Biochemist: The target is a transglycosylase SLT domain-containing protein from a Candidatus Parcubacteria bacterium.

Target sequence: MVSAGFVNTTDIDTTASQNNIISTSTEIVSTSTIKTKTNSGVASKVKVYFSDAPIMQKIAYCESRNRQYSKDGSTLRGVVNSRDVGIFQVNEKYHLSDSKKMGIDIHTVDGNLEYARHLYESQGTQPWSSSRPCWGNYEKLAINK

Starting minibinder: QERRELIKEMREILDEIFSEMFRPIFEIMDELEELMEEEGGEYSEELEEELEELEIIKQMLMQIQKKADQIFEEMLQ

Predicted structure:
């Protein structure tokens, strides 16, 4: 009775919050069949979203191997710079505030794609220069035109 | 003048070396992903672990490249 109507404190949910997270494990188990089924659709979305800009398809592969999420379902982050997020490794330190003002959530598949397009249209491939050794042959072929 | 051209040439050479290191990593990753599709998931957990190991190596190489870029930027100041 008290759990929901108590609301303002919401302390009551903490009584089982940790266990609720664990007891929703069937949902977590569904998501933890895990194979990154959330990631498996990402490659197709990248290919379609950037059909007009093939270099971005290569960049996505170079930066994250077309993954938005880690194996455990949390947001994929860089090993070296944990502020790099998702498919295009968009750096939160530099871009989180701007993305929010644009109504874009870079922690989602569609948001990461949309913000990466924004960066590409304004700065070309420069935001991903650290992975240029991986995708740079495409740039030399003038694919960025 | 000549110093800046030499630094630029050194960057290009190093970029080429990194590109040659990245190529086999991604070729192997592509082959592993093809195997996952062909095998219908029979090996998918094992292949996924190998992809994760290659991903770590890739990111370490990108870290080294970032450090090299920082050094070249400092040399240009």
């Amino acid at each position: 009775m008290v759990s929901a109507g108590f609301v303002n404190t919401t302390d009551i949910d903490t009584t089982a919050s940790q266990n609720n997270i664990i007891s929703t494990s069937t949902e977590i188990v569904s998501t933890s069949t895990i194979k990154t089924k959330t990631n498996s659709g990402v490659a197709s979305k990248v290919k379609v979203y950037f059909s007009d800009a093939p270099i971005m398809q290569k960049i996505a592969y170079c930066e994250s191997r077309n993954r938005q999420y880690s194996k455990d379902g949390s947001t994929l982050r860089g090993v070296v710079n944990s502020r790099d997020v998702g498919i295009f490794q968009v750096n939160e330190k530099y871009h989180l505030s701007d993305s929010k003002k644009m109504g874009i959530d870079i922690h989602t598949v569609d948001g990461n794609l949309e913000y990466a397009r924004h960066l590409y249209e304004s700065q070309g491939t420069q935001p991903w220069s650290s992975s240029r050794p991986c995708w740079g042959n495409y740039e030399k072929l003038a694919i960025n035109k | 003048q000549e110093r800046r051209e030499l630094i630029k040439e050194m960057r290009e050479i190093l970029d080429e070396i990194f590109s040659e290191m990245f190529r086999p990593i991604f070729e192997i990753m592509d082959e592993l992903e093809e195997l996952m599709e062909e095998e219908g998931g029979e090996y998918s957990e094992e292949l996924e672990e190998e992809l994760e190991e290659l991903e770590i190596i890739k990111q370490m190489l990108m870290q080294i490249q970032k450090k090299a870029d920082q050094i070249f930027e400092e040399m240009l100041q």

All structures and binding outcomes here are computed by a prediction model, with none measured.

The first design carries K58T, in the binder's second helix. How does it fare?

Structural biologist: It ranks worse than the start, which remains the template. Neither can be placed on the target with confidence, so contacts offer no explanation.

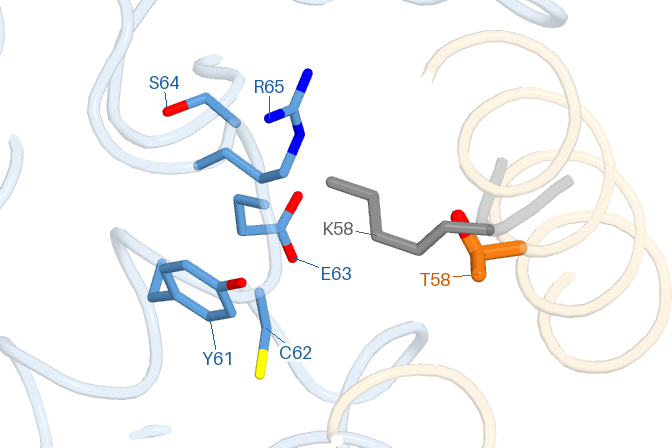
K58T near target Cys62, Glu63 and Arg65, with the old side chain gray, the new one orange and target residues blue. The close-ups each come from a single predicted structure, whose polar contacts are dashed; the text follows the consensus of the predictions, so the two can differ.

Biochemist: And Q59K, next door?

Structural biologist: Computed binding goes down. The edit adds a positive charge, but the binder's placement stays uncertain.

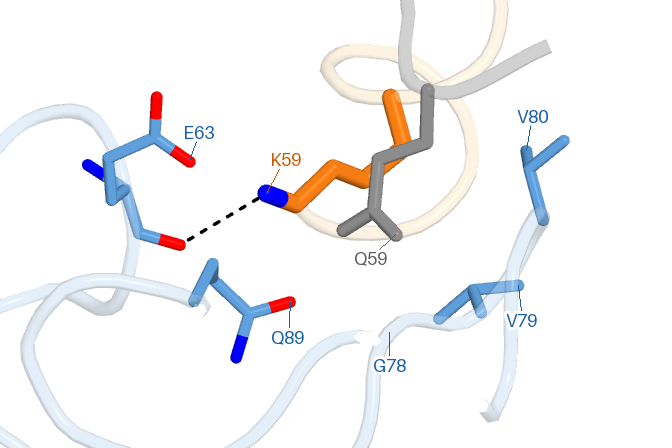
Q59K with target Gly78, Val79 and Val80.

Biochemist: What about E33R in the first helix with S44G in the second?

Structural biologist: The pair underperforms in silico. Again there is no dependable interface to interpret.

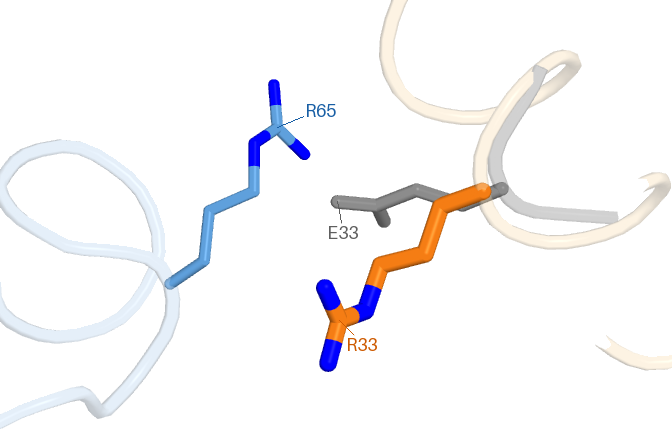
E33R with target Arg65, the old binder overlaid on the new placement.

Biochemist: Suppose the first helix takes F26M, D30Y and E33W?

Structural biologist: That is inferior by the score. Two acids give way to aromatics, but no clear binding arrangement emerges.

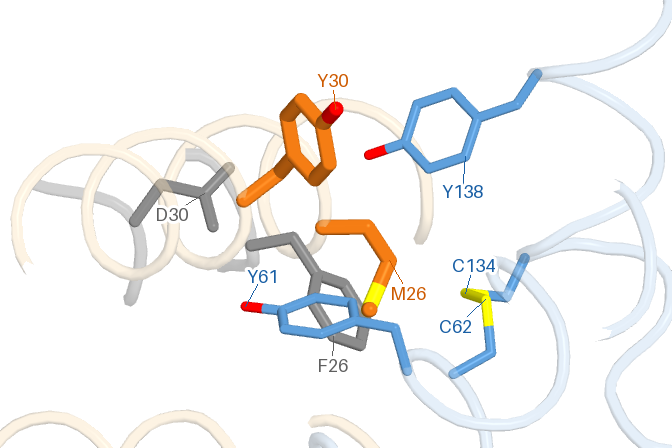
F26M and D30Y with target Tyr61, Cys62, Cys134 and Tyr138.

Biochemist: How about E16L and M62K, one on each helix?

Structural biologist: Predicted binding is improved, and this becomes the template. The binder now has a well-defined placement. Its Leu16 rests against target Tyr138, a suitable partner for a nonpolar side chain, while its Lys62 forms a salt bridge with target Glu63 and touches Ser131. Both look useful, though this design cannot separate their effects.

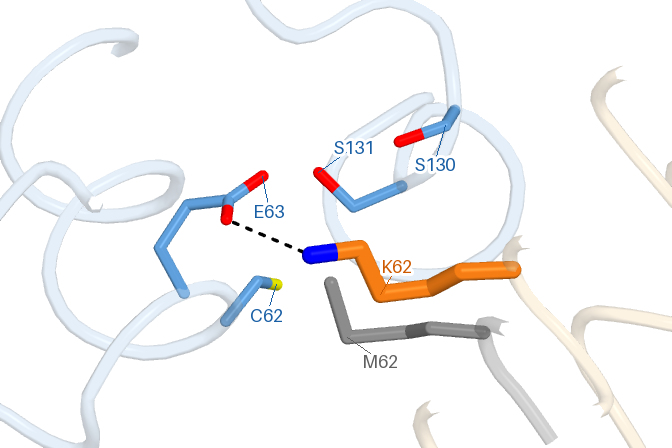
M62K with target Glu63, Ser130 and Ser131.

Biochemist: On that template, what do D15N, K62A and K66E do?

Structural biologist: Computed binding drops sharply, and the placement becomes uncertain. In the template, binder Asp15 pairs with target Arg132 and Lys62 with target Glu63, whereas Lys66 only grazes target Ser130. Removing two salt bridges at once is a plausible cause.

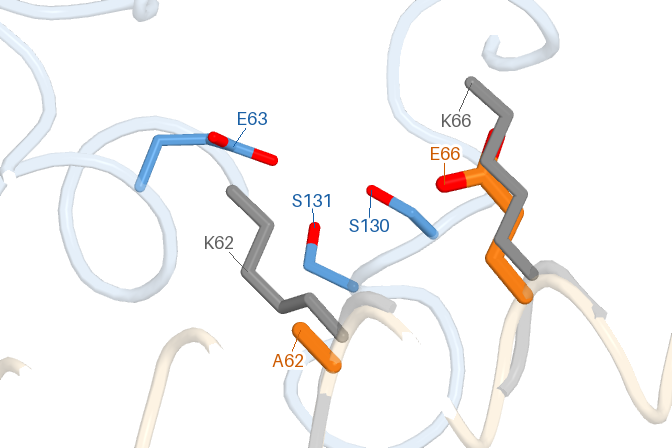
K62A and K66E overlaid on the template's placement, with target Glu63, Ser130 and Ser131.

Biochemist: And F18W with Q59V?

Structural biologist: The design ranks far worse, so the template stays. Binder Phe18 lies against target Pro133 and Gln59 against target Val80, but the variant has no reliable fit. Tryptophan may be too bulky, or the branched valine may suit the helix poorly.

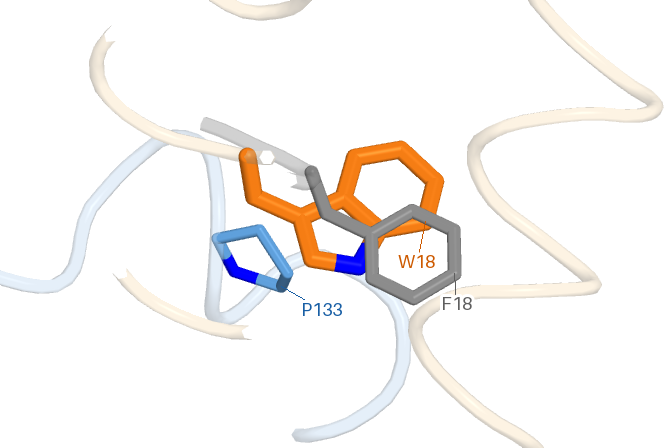
F18W overlaid on the template's placement, with target Pro133.

Biochemist: What happens with E12D, E55D and D69Y?

Structural biologist: Predicted binding is greatly reduced, again without a settled placement. Tyrosine cannot reproduce binder Asp69's salt bridge to target Arg132. The other edits shorten Glu55, which leans on target Val79, and Glu12, which brushes target Lys140. I suspect the lost charge pair, but it is not isolated.

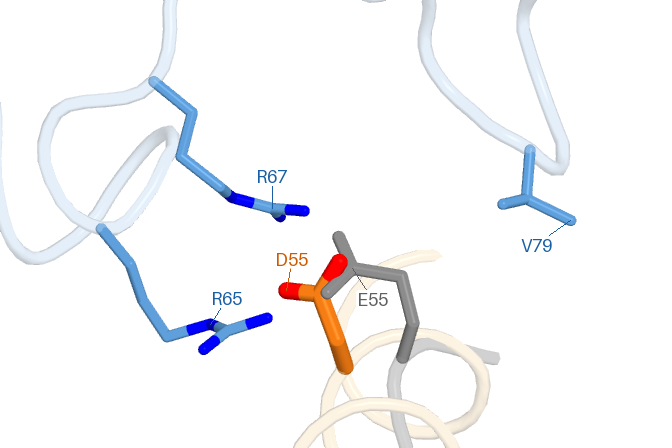
E55D with target Arg65, Arg67 and Val79.

Biochemist: What about Q65Y alone, in the second helix?

Structural biologist: It outperforms the template in silico by a wide margin and replaces it. Like the glutamine, binder Tyr65 sits against target Ser130 and Pro133, but it adds a hydrogen bond to Arg132. Aromatic rings pack well with proline, so the ring and the new bond probably both help. Binder Gln59 also gains contact with target Val79, and Lys66 settles against target Ser130.

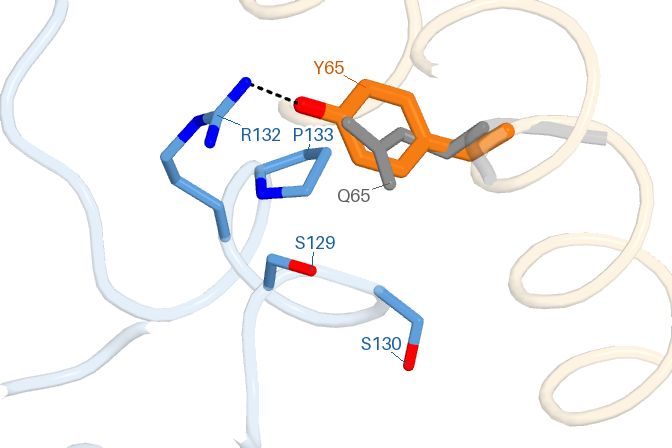
Q65Y with target Ser130, Arg132 and Pro133.

Biochemist: Back on the first helix, how do S19A, F26M and M29Q fare?

Structural biologist: Computed binding goes up, and all three join the template. Binder Ala19 keeps the serine's contacts with target Pro133 and Tyr138 but gives up a hydrogen bond to the Pro133 backbone. Met26 retains the phenylalanine's contacts with target Tyr61, Arg65 and Cys134, though not Cys62. Gln29 lies along target Arg65, as the methionine does.

Elsewhere, binder Glu55 loses its salt bridge to target Arg67, and Lys58 its hydrogen bonds to the backbone of target Cys62 and Glu63. The contacts therefore don't explain the gain, although alanine's preference for helices might contribute.

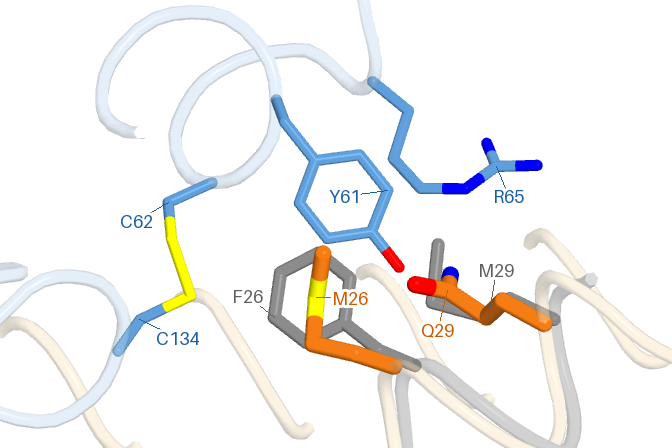
F26M and M29Q with target Tyr61, Cys62, Arg65 and Cys134.

Biochemist: What follows from F22L, E33W and Q63E?

Structural biologist: The design is inferior by the score. Binder Leu22 still meets target Pro133 but loses the phenylalanine's contact with Cys134, and Met26 leaves that cysteine too. Trp33 trades a salt bridge with target Arg65 for glancing contact with Arg65 and Arg67. Binder position 63 stays on target Val80. New links, from binder Asp30 to target Arg65 and from Lys58 to the target Cys62 backbone, apparently fail to compensate.

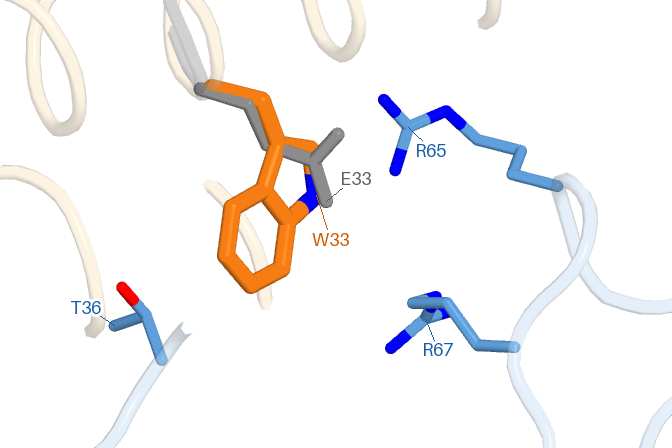
E33W with target Arg65 and Arg67, the old binder overlaid on the new placement.

Biochemist: And L32A, in the first helix?

Structural biologist: It ranks worse, although neither side chain makes lasting contact with the target. Binder Glu12 loses touch with target Leu141, and Asp30 with target Tyr61. The leucine may support the binder's own fold, but that is an inference.

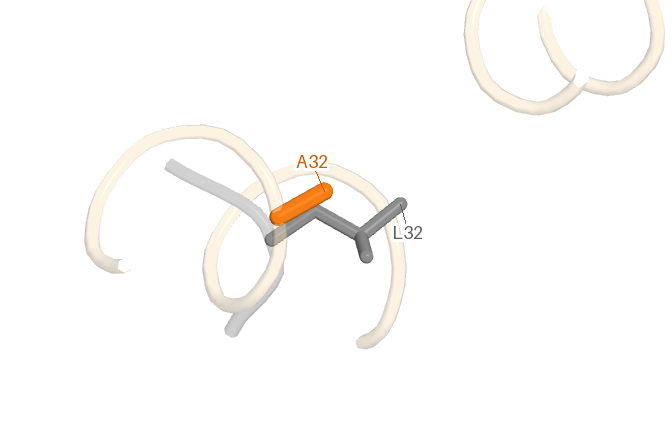
L32A, with no target residue close enough to be drawn.

Biochemist: What about two smaller side chains, F18L and Q59A?

Structural biologist: Predicted binding is essentially unchanged, and the template is kept. Binder Leu18 still meets target Pro133. Ala59 touches only target Val80, whereas the glutamine spans Gly78 to Val80 and hydrogen-bonds to the backbone of both valines.

Binder Ala19 and Lys66 also lose contact with target Pro133 and Ser130, respectively. However, binder Glu55 regains its bridge to target Arg67, and Arg11 moves away from the like-charged target Arg132. These shifts may cancel, or the glutamine's bonds may matter little.

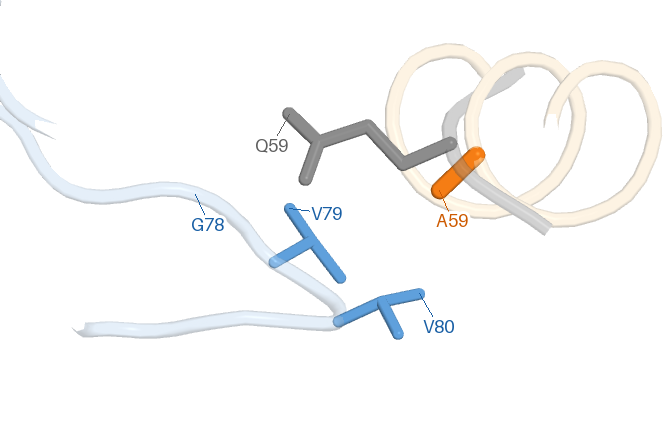
Q59A with target Gly78, Val79 and Val80.

Biochemist: Does F22Y make a difference?

Structural biologist: It ranks about the same and is not carried forward. Either ring covers target Pro133 and Cys134, and the hydroxyl adds no new contact. The binder's Glu12 and Asp30 contacts lapse as they do with L32A, so their loss alone is unlikely to explain that earlier decline.

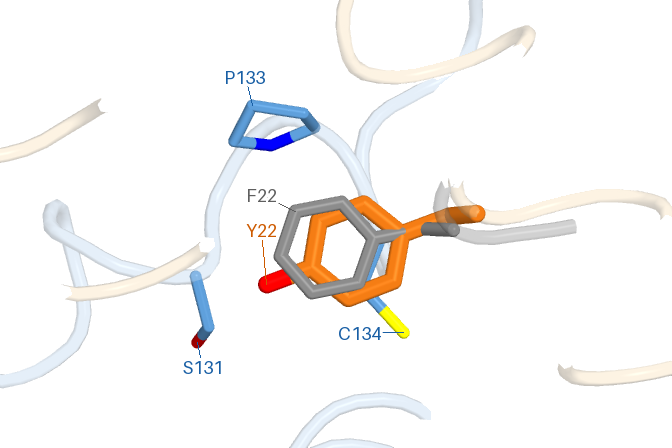
F22Y with target Ser131, Pro133 and Cys134.

Biochemist: What does K62L do?

Structural biologist: Computed binding falls steeply. Leucine keeps contact with target Ser131 but loses Ser130 and the salt bridge to Glu63. The neighboring interface loosens too: binder Ile56 leaves target Val79, and Gln59 loses target Gly78 and its bond to the Val79 backbone. This single edit suggests that the lysine's charge anchors the second helix, consistent with the poorer designs that have methionine or alanine here.

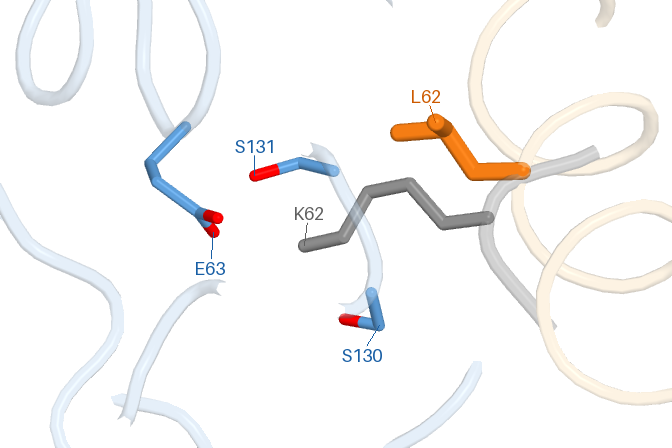
K62L with target Glu63, Ser130 and Ser131.

Biochemist: And E33R by itself on this template?

Structural biologist: It underperforms in silico. Binder Glu33 lies against target Arg65 and forms a salt bridge with it, whereas arginine puts a positive charge beside both Arg65 and Arg67. Attraction probably turns into repulsion.

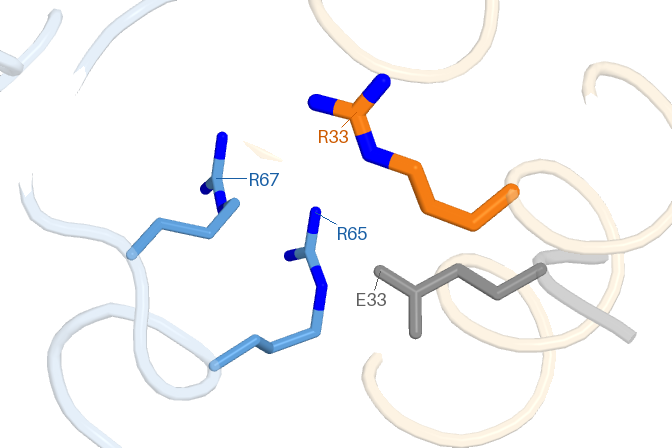
E33R with target Arg65 and Arg67.

Biochemist: Which design is best overall?

Structural biologist: The template carrying E16L, S19A, F26M, M29Q, M62K and Q65Y. It ranks far better than the start, and its interface is predicted with confidence.

Final sequence: QERRELIKEMREILDLIFAEMFRPIMEIQDELEELMEEEGGEYSEELEEELEELEIIKQMLKQIYKKADQIFEEMLQ

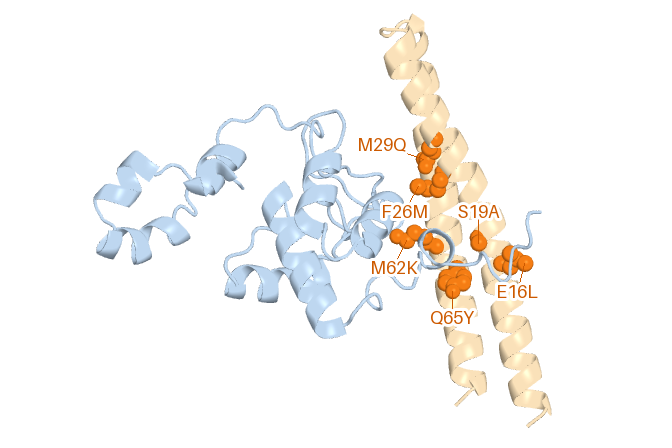
The final complex, with the target pale blue, the binder pale orange and side chains that differ from the start as orange spheres.

Biochemist: So what does this target want from a binder?

Structural biologist: The predictions favor nonpolar packing around target Pro133 and Cys134, flanked by complementary charges. The clearest single-edit evidence supports binder Tyr65 against target Pro133 and Arg132, Lys62 opposite target Glu63, and Glu33 opposite target Arg65. Binder Asp15 and Asp69 both pair with target Arg132 and look worth keeping, although each is altered only alongside other edits.

On the first helix, position 22 accepts phenylalanine or tyrosine, and position 18 appears to accept phenylalanine or leucine. Binder Leu16 and Ala19 cover the target's Leu141 and Tyr138 patch, while Met26 reaches target Tyr61 and Cys134. On the second helix, Ile56, Gln59 and Gln63 meet the target's Val79 and Val80 loop, where a smaller residue at 59 may be tolerated.

The predictions disfavor a nonpolar residue at binder position 62, a positive one at 33, and trimming Leu32, even though it makes no steady contact with the target.